# Substitutions in a minibinder against L-2,4-diaminobutyric acid acetyltransferase

The target is L-2,4-diaminobutyric acid acetyltransferase from Brevibacillus.

Target sequence: MKTSEKIRSGQISLRSPTEDDGASMWRLARDSGVLEMNSAYAYLMFARFFQDTCVVAEIEEEIVGFVTGFYRPDQEDTLFIWQIGVHDAYRGMGIAKSMIQELLRRGESQSIRYLEATVSPANEASSALFKGVGKTYRTHCRIEECFPAHLFPGGAHEAEWTYRIGPIPAHD

Starting binder sequence: DSEGERERLRRESIRLLEEIISDLRRYREASRDPAEREEIAALIRFFEFFLRQAEPAGMFLFAPEKLREIRAAIKERFG

This is the structural model for those sequences.
């Protein structure tokens, strides 16, 4: 077995973003077709002011995934996930779950015990991801409607549901 | 006491979000660049979502100290 084949076997690096990653995060969100587009400046703000609660996934210096989030200031044990994006060519490789697990690992030192996100029910991939996290940590996944569809202008937007996963067991 | 402190911080975050949105509306009105105006409009929608999250029945998502830093950065970028 050749050593060079092992090196090219899809080594995924997870790290905090820098401002230089903002454009790549924006492009991933744009190209997903399912994420609400934010201003490009919003991604720079996350990379600058919230880097400890954001992750980028990198393969051979290409950004192939991202998570943006923050610790809730009104609920100190809770990590809130704003968006997750994974490049289409790399879907199904567990990258999104790996990024969440990295954030939960970081959150242990911050006493984080809960993961939250808002998800449209039509977003089956995100729904499955967060339910899967609950199963992985053998914990509860509570789902509650927080933004009924009628609150969105134009009437085309589905309701938003809060997924709250926890308590996340502390690692020994 | 810690519950009172959390409510005070929540109210302060609401005020700062409202101020950021007000600033952005002013910057958008002053901008003559259509691409910049659209970027500011998207940013207004972003903060309006978080303002709704901070209402009494919603979630509080940004600490006041972060909002002050963000407000200063927005002023530098668009002001």
């Amino acid at each position: 077995m050749k050593t060079s084949e092992k090196i090219r076997s899809g080594q995924i690096s997870l790290r905090s973003p820098t401002e230089d990653d903002g454009a790549s995060m924006w492009r991933l969100a744009r190209d997903s077709g399912v994420l609400e587009m934010n201003s490009a400046y919003a991604y720079l703000m996350f990379a600058r002011f919230f880097q400890d609660t954001c992750v980028v996934a990198e393969i051979e210096e290409e950004i192939v995934g991202f998570v943006t989030g923050f610790y809730r200031p009104d609920q100190e044990d809770t990590l809130f996930i704003w968006q997750i994006g994974v490049h289409d060519a790399y879907r199904g490789m567990g990258i999104a779950k790996s990024m969440i697990q990295e954030l939960l690992r970081r959150g242990e030192s911050q006493s984080i015990r809960y993961l939250e996100a808002t998800v449209s029910p039509a977003n089956e991939a995100s729904s499955a991801l967060f339910k899967g996290v609950g199963k992985t940590y053998r914990t509860h996944c509570r789902i509650e409607e927080c933004f009924p569809a009628h609150l969105f202008p134009g009437g085309a937007h589905e309701a938003e549901w809060t997924y709250r996963i926890g308590p996340i067991p502390a690692h020994d | 006491d810690s519950e009172g402190e959390r409510e005070r911080l929540r109210r302060e975050s609401i005020r700062l979000l409202e101020e950021i949105i007000s600033d952005l509306r002013r910057y958008r009105e002053a901008s003559r660049d259509p691409a910049e105006r659209e970027e500011i409009a998207a940013l207004i929608r972003f903060f309006e979502f978080f303002l709704r999250q901070a209402e009494p029945a919603g979630m509080f998502l940004f600490a006041p100290e972060k909002l002050r830093e963000i407000r200063a950065a927005i002023k530098e970028r668009f002001g």

All structures and binding outcomes here are computed predictions, not experimental measurements.

## Round 1: P56V

P56V leaves the binder's predicted hold on the target tighter than that of the starting design. Binder Pro56, in helix 2, has no steady partner, whereas valine packs against target Leu151. The gain may come from this hydrophobic contact, or from restoring the backbone NH that proline cannot offer a helix. The variant becomes the parent, the best design so far and the basis for further substitutions.

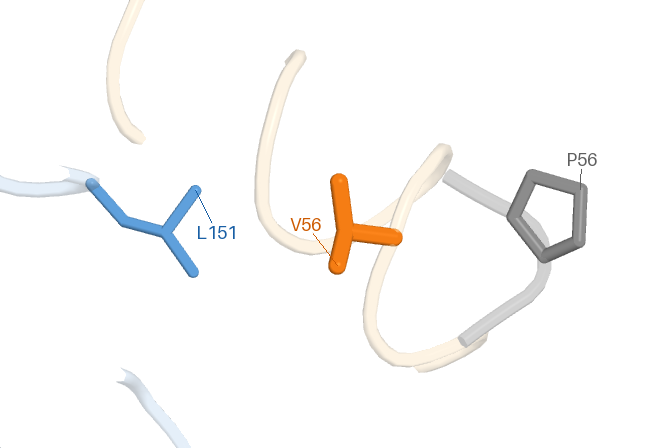
P56V beside target Leu151, with the old binder laid onto the new pose, the old side chain gray, the new one orange and the target residue blue. Throughout, dashed lines are the polar contacts of just the one model drawn; the text counts only contacts that most of the models share.

## Round 2: D1M and F60V

Grafting D1M and F60V onto the parent improves its modelled grip. At the binder's N-terminus, Met1 rests on target Asp74, where Asp1 had no lasting contact. In the binder loop between helices 2 and 3, Val60 keeps the phenylalanine's packing on target Pro73 and Asp74 and makes a backbone hydrogen bond to Asp74. Binder Leu9 also reaches both residues. Removing a negative charge near an aspartate may help, but neither substitution is tested alone. Both are carried forward.

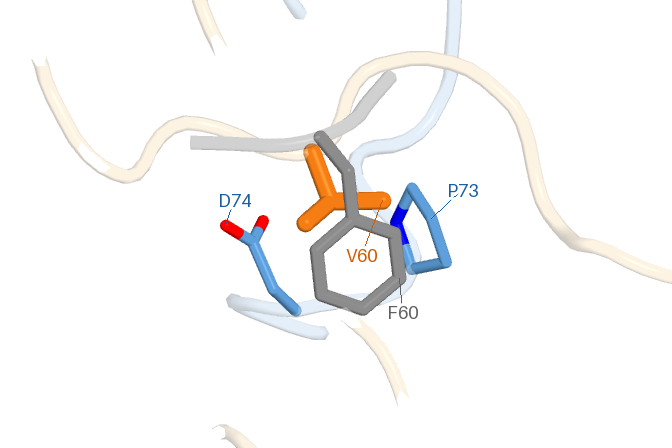
F60V with target Pro73 and Asp74.

## Round 3: A73I

With A73I, binding is predicted to be compromised. Binder Ala73, in helix 3, touches target Phe49 and hydrogen-bonds through its backbone to target Tyr41. Isoleucine keeps Phe49 and reaches target Arg48, but the hydrogen bond disappears and binder Ile70 leaves target Phe50. The bulkier side chain probably props the helix away from the surface. The parent stays.

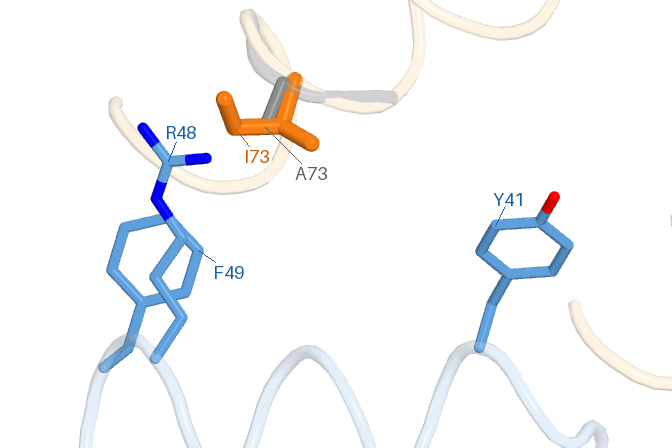
A73I with target Tyr41, Arg48 and Phe49.

## Round 4: G58A and K66Y

Given G58A and K66Y, the binder is expected to bind less strongly. Binder loop position 58 only grazes the target as either residue. In helix 3, binder Lys66 lies against target Phe49 and Phe50 and hydrogen-bonds to the Phe49 backbone; tyrosine retains only Phe50. Binder Ile70 and Ala73 also lose packing on these rings, suggesting that helix 3 sits less well, although G58A could contribute by restricting the loop. Neither is kept.

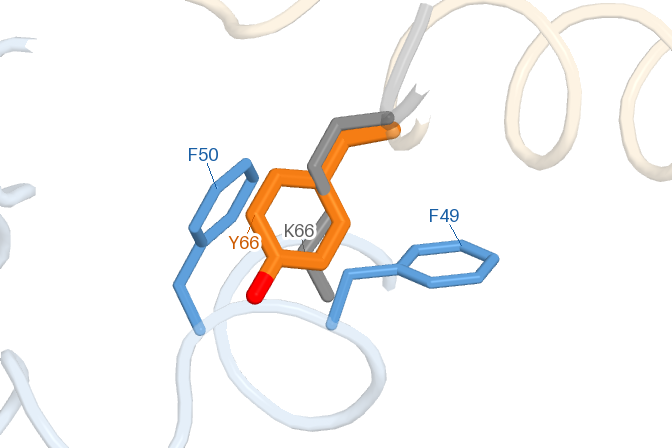
K66Y with target Phe49 and Phe50.

## Round 5: F46H and I70M

F46H and I70M leave the computed hold about as it was. Binder Phe46, in helix 2, contacts target Asn38, Ala42, Met45, Phe46 and Trp82, while the smaller, more polar histidine touches Met37 and Trp82. In helix 3, binder Met70 keeps the isoleucine's partners, and binder Ile74 gains target Met45. Gains may offset losses, and the parent is retained.

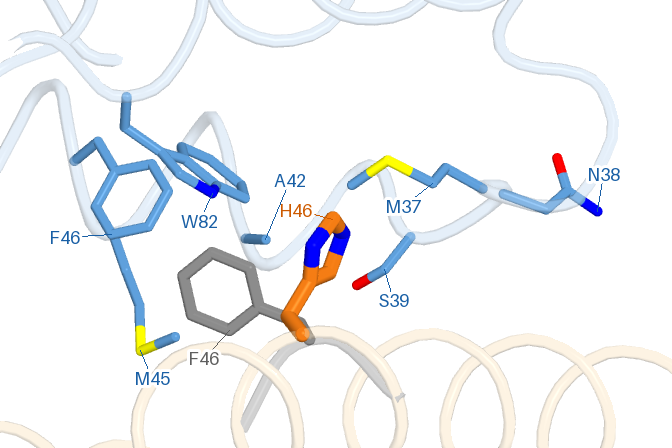
F46H among target Met37, Asn38, Ala42, Met45, Phe46 and Trp82.

## Round 6: M59E and L61M

Adding M59E and L61M to the parent leaves its predicted grip essentially unchanged. In the binder loop, position 59 trades packing on target Phe80 for Arg72, without a salt bridge despite the opposite charges. Binder Met61 covers target Phe70, Arg72 and Phe80 just as leucine does, so one flexible hydrophobic side chain seems able to replace the other. The pair is not adopted.

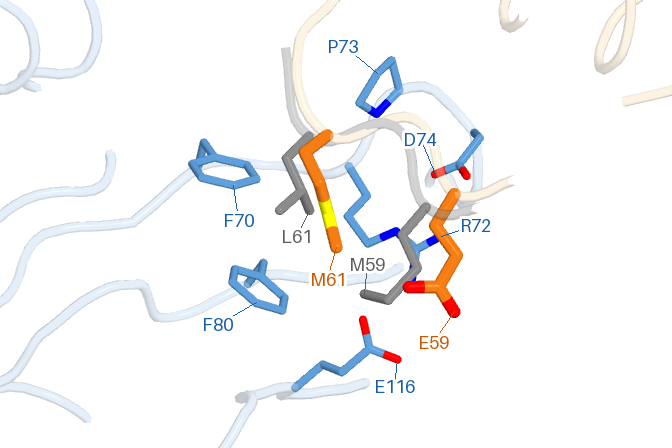
L61M and M59E with target Phe70, Arg72 and Phe80.

## Round 7: A63I and A73L

With A63I and A73L, modelled binding is severely compromised. Ile63 in the binder loop still touches target Pro73, but binder Val60 no longer does. Binder Leu73 keeps target Phe49 and, like isoleucine earlier, loses the hydrogen bond to target Tyr41. Binder Leu43 and Ile70 also lose contacts. Both alanines may sit where the chains approach too closely for extra bulk, and the parent keeps them.

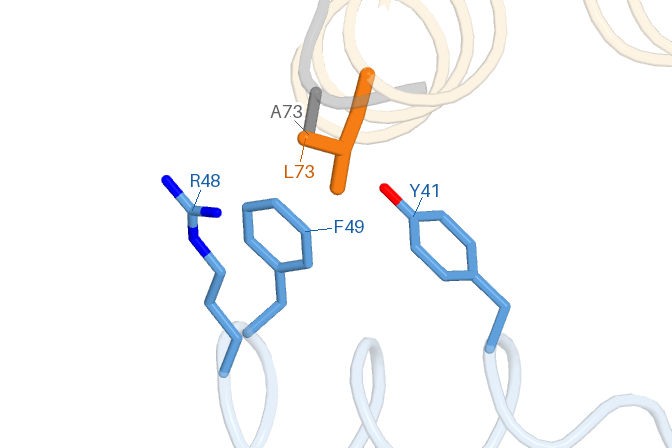
A73L with target Tyr41, Arg48 and Phe49.

## Round 8: R6K and R52I

Carrying R6K and R52I, the binder is predicted to bind about as strongly as the parent. Binder Arg6, in helix 1, packs against target Asp74 and hydrogen-bonds to its backbone, whereas lysine hardly reaches it. In helix 2, binder Ile52 keeps the arginine's contact with target Phe152 and adds Phe147. A polar loss may balance a hydrophobic gain, or both may matter little. The parent stands.

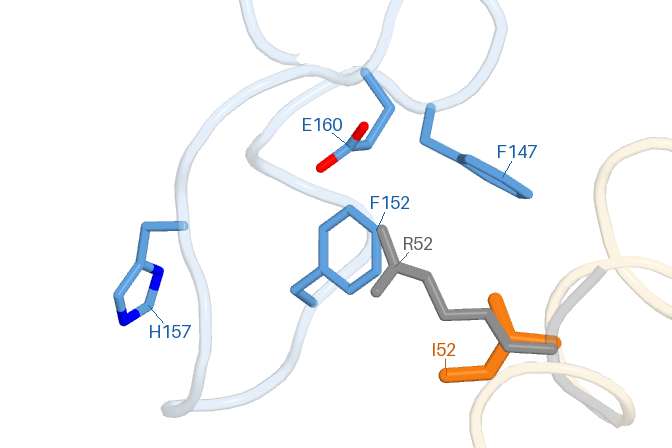
R52I with target Phe147 and Phe152.

## Round 9: L43K and A63R

L43K and A63R leave the predicted hold far looser. In the parent, Leu43 of helix 2 nestles against target Ser39, Tyr41 and Ala42, and binder Ala63 meets target Pro73. The variant cannot be placed reliably on the target, so there are no new contacts to interpret. Long, charged side chains are plausibly costly to bury at these snug sites. Both are discarded.

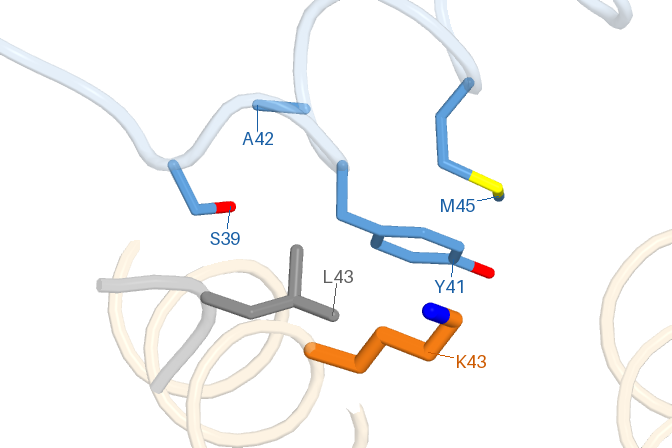
L43K with target Ser39, Tyr41, Ala42 and Met45.

## Round 10: Q53M and F62Q

Grafting Q53M and F62Q onto the parent improves its computed grip. In helix 2, binder Gln53 touches target Phe147, while methionine spans Phe147 and Phe80. In the loop, binder Gln62 retains the phenylalanine's partners, target Phe50 and Phe70, although binder Ile70 loses target Met45. Methionine suits aromatic neighbours, which offers a possible explanation, but its effect is not isolated. The pair enters the parent.

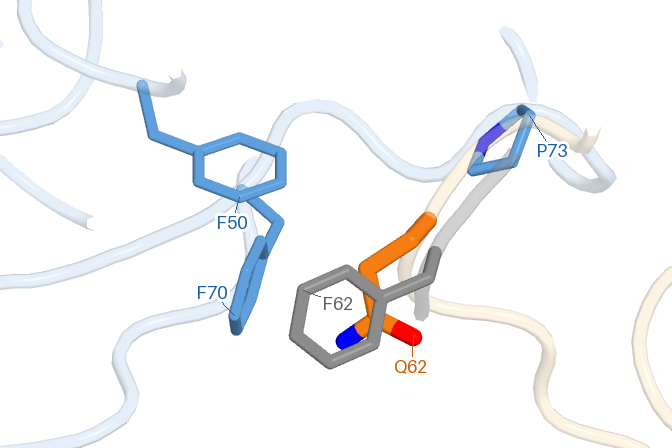
F62Q with target Phe50, Phe70 and Pro73.

## Round 11: F49K and Q62I

With F49K and Q62I, binding is expected to improve. In helix 2, binder Lys49 lies against target Trp82 as the phenylalanine did, and adds a salt bridge to target Glu36. Binder Ile62 offers target Phe50 and Phe70 a nonpolar surface in place of an amide. Either change could help. Other contacts shift both ways: binder Leu61 gains target Trp82, for instance, while binder Lys66 loses its hydrogen bond. This variant is the new parent.

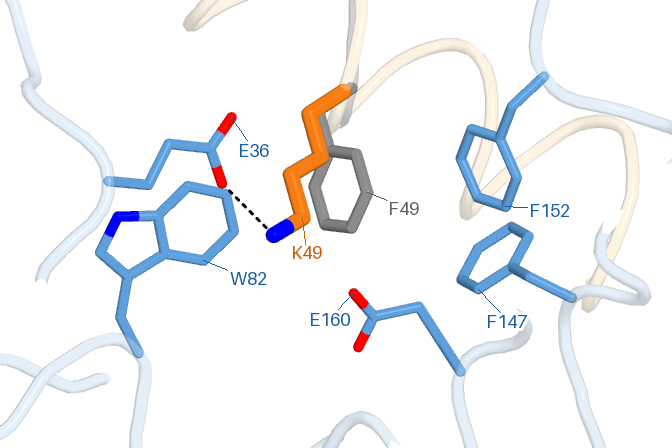
F49K with target Glu36 and Trp82.

## Round 12: A57W and L61Y

Given A57W and L61Y, the binder is predicted to bind less strongly. At the end of helix 2, binder Trp57 touches only target Phe147, as alanine already does. Binder Tyr61 keeps target Phe70, Arg72 and Phe80 but loses Trp82. Nearby, binder Met53, Val56 and Met59 lose target Phe80, Phe147 and Arg72, respectively, suggesting that the added rings crowd a fitted patch. The parent is unchanged.

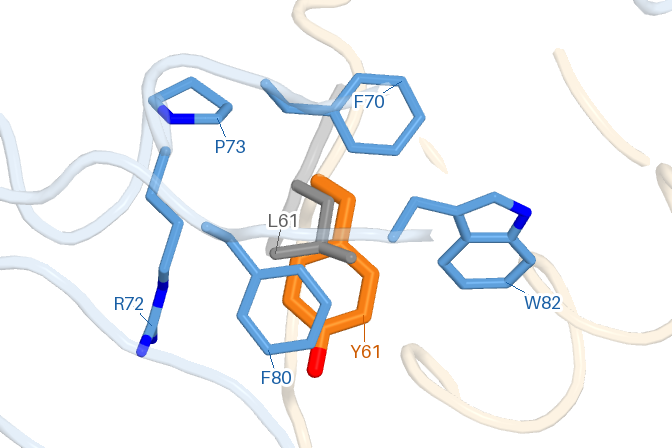
L61Y with target Phe70, Arg72, Phe80 and Trp82.

## Round 13: F50L and V60I

F50L and V60I leave the modelled hold much as it was. Binder Phe50, in helix 2, contacts target Phe70 and Trp82, while leucine reaches only Trp82. Binder Ile60 reproduces the valine's packing and its hydrogen bond to target Asp74, understandably, since that bond uses the backbone. These conservative changes appear tolerated but are not carried forward.

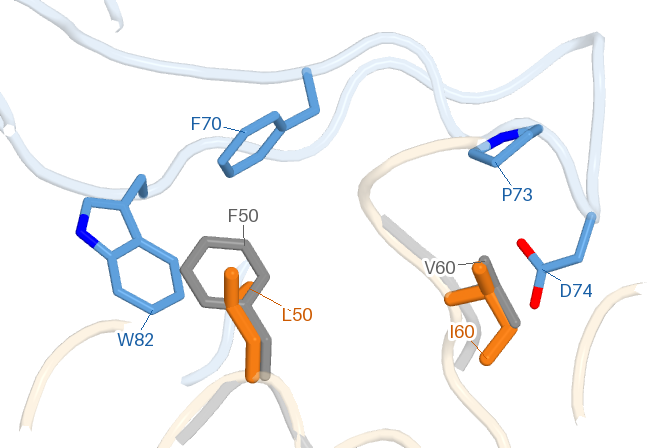
V60I and F50L with target Phe70, Pro73, Asp74 and Trp82.

## Round 14: L43K and A63Y

Putting L43K and A63Y into the parent greatly loosens its predicted grip. The binder adopts a different pose, in which its Lys43 forms a salt bridge with target Glu76, away from the leucine's site at target Ser39, Tyr41 and Ala42. Binder Tyr63 loses target Pro73 and finds no stable replacement. The new salt bridge apparently cannot repay the loss of the original fit. The parent stays.

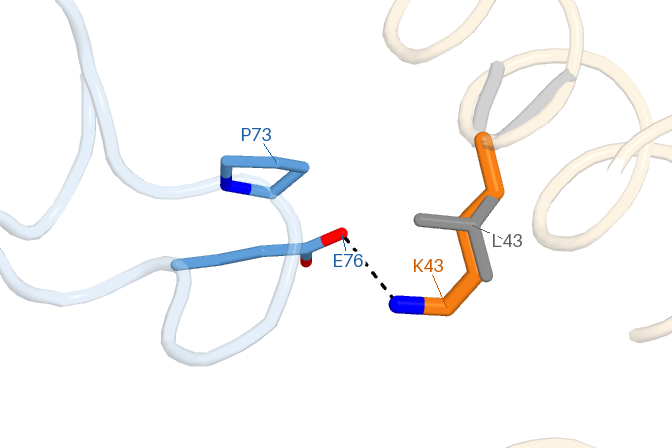
L43K with target Pro73 and Glu76, the old binder laid onto the new pose.

## Round 15: K49R and R77E

With K49R and R77E, computed binding is practically untouched. Binder Arg49 still rests on target Trp82, but its salt bridge goes to target Glu160 instead of Glu36, so either acid seems a workable partner. In helix 3, binder Glu77 packs against target Tyr41 as arginine does, suggesting that this contact depends little on charge. Neither substitution is adopted.

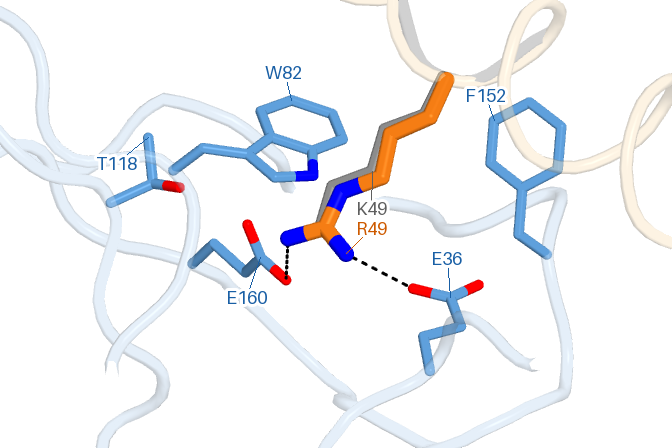
K49R with target Glu36, Trp82 and Glu160.

## Round 16: R6F and A63L

Carrying R6F and A63L, the binder is expected to bind less strongly. Binder Phe6 touches target Asp74 but cannot supply the arginine's hydrogen bond. Binder Leu63 keeps target Pro73, while binder Leu9 and Val60 both lose it. This echoes round 7 and suggests that bulk at position 63 displaces its neighbours, though the missing hydrogen bond may also count. The parent is retained.

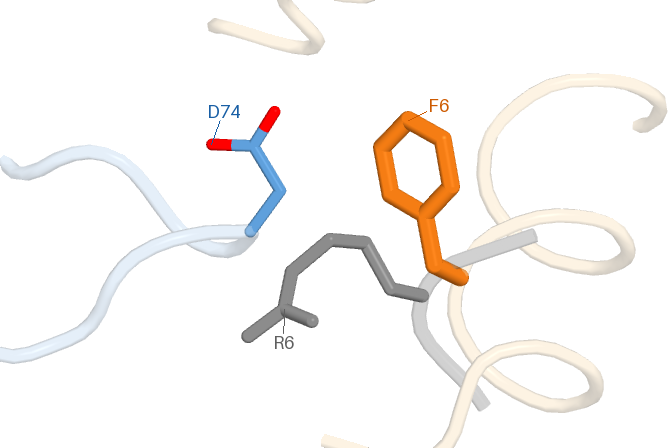
R6F with target Asp74.

## Round 17: F50I and M59A

F50I and M59A leave the predicted hold about level with the parent's. Binder Ile50 preserves packing on target Phe70 and Trp82, so a ring seems unnecessary here. Binder Ala59 gives up the methionine's packing on target Arg72 and Phe80 and merely brushes Arg72 and Asp74, while binder Met53 gains target Thr118. As in round 6, position 59 appears permissive. The parent stands.

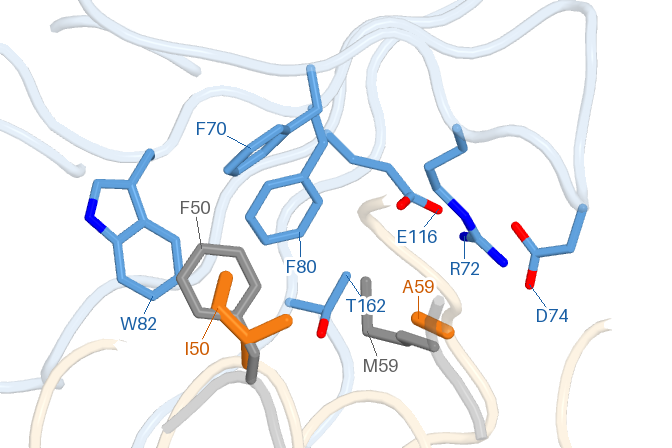
M59A and F50I with target Phe70, Arg72, Asp74, Phe80 and Trp82.

## Round 18: I62L

Grafting I62L onto the parent leaves its modelled grip about the same. Either side chain in the binder loop lies against target Phe50 and Phe70, so the position of the branch seems unimportant. Binder Lys66 regains its hydrogen bond to the backbone of target Phe49 without evident benefit. The parent keeps Ile62.

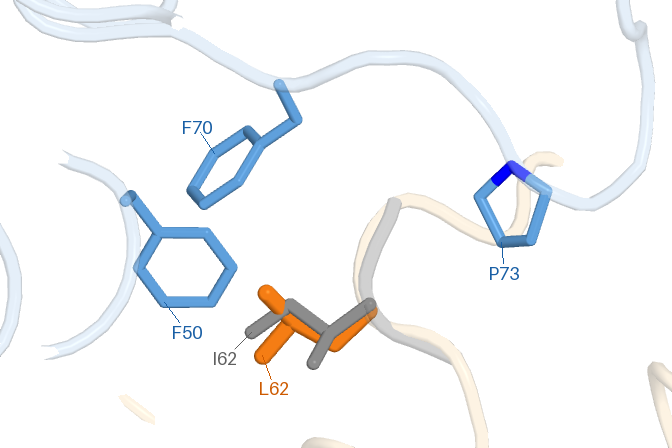
I62L with target Phe50, Phe70 and Pro73.

## The resulting design

The best design overall is the parent from round 11, which is predicted to bind far better than the start. It carries D1M, F49K, Q53M, P56V, F60V and F62I.

Final binder sequence: MSEGERERLRRESIRLLEEIISDLRRYREASRDPAEREEIAALIRFFEKFLRMAEVAGMVLIAPEKLREIRAAIKERFG

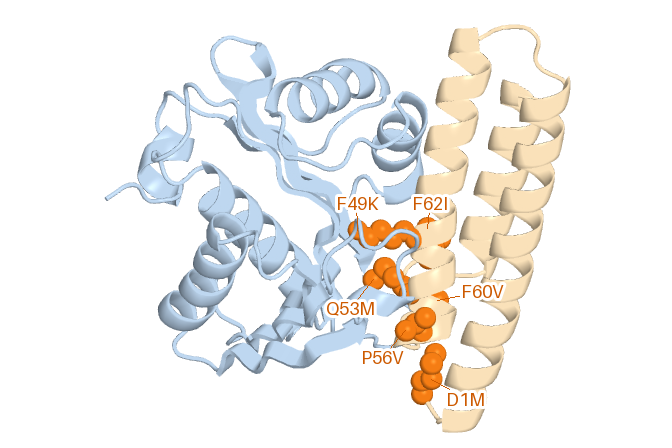
The whole final complex, with the target pale blue, the binder pale orange and the side chains that differ from the start as orange spheres.

## What this target wants from a binder

The predictions favor hydrophobic coverage of target Phe70, Phe80, Trp82 and Phe147 by binder positions 50, 53, 56, 61 and 62, where medium-sized aliphatic side chains generally suffice. Valine is preferred to proline at 56, the only gain traced to a single substitution. Binder Leu43 and Phe46 extend the interface around target Ala42, and binder Lys66 and Ile70 cover target Phe49 and Phe50.

The favored polar contacts are a lysine or arginine at binder position 49, lying on target Trp82 while reaching a glutamate, and hydrogen bonds to target Asp74 from binder Arg6 and the backbone of position 60. Binder Met1 adds packing there, while positions 59 and 77 accept varied chemistry.

Above all, the predictions favor keeping alanine at binder positions 63 and 73. Every variant enlarging either fares worse, although only 73 is tested alone. On the evidence of paired substitutions, they also argue against lysine at binder position 43 and large aromatic side chains at 57, 61 and 66.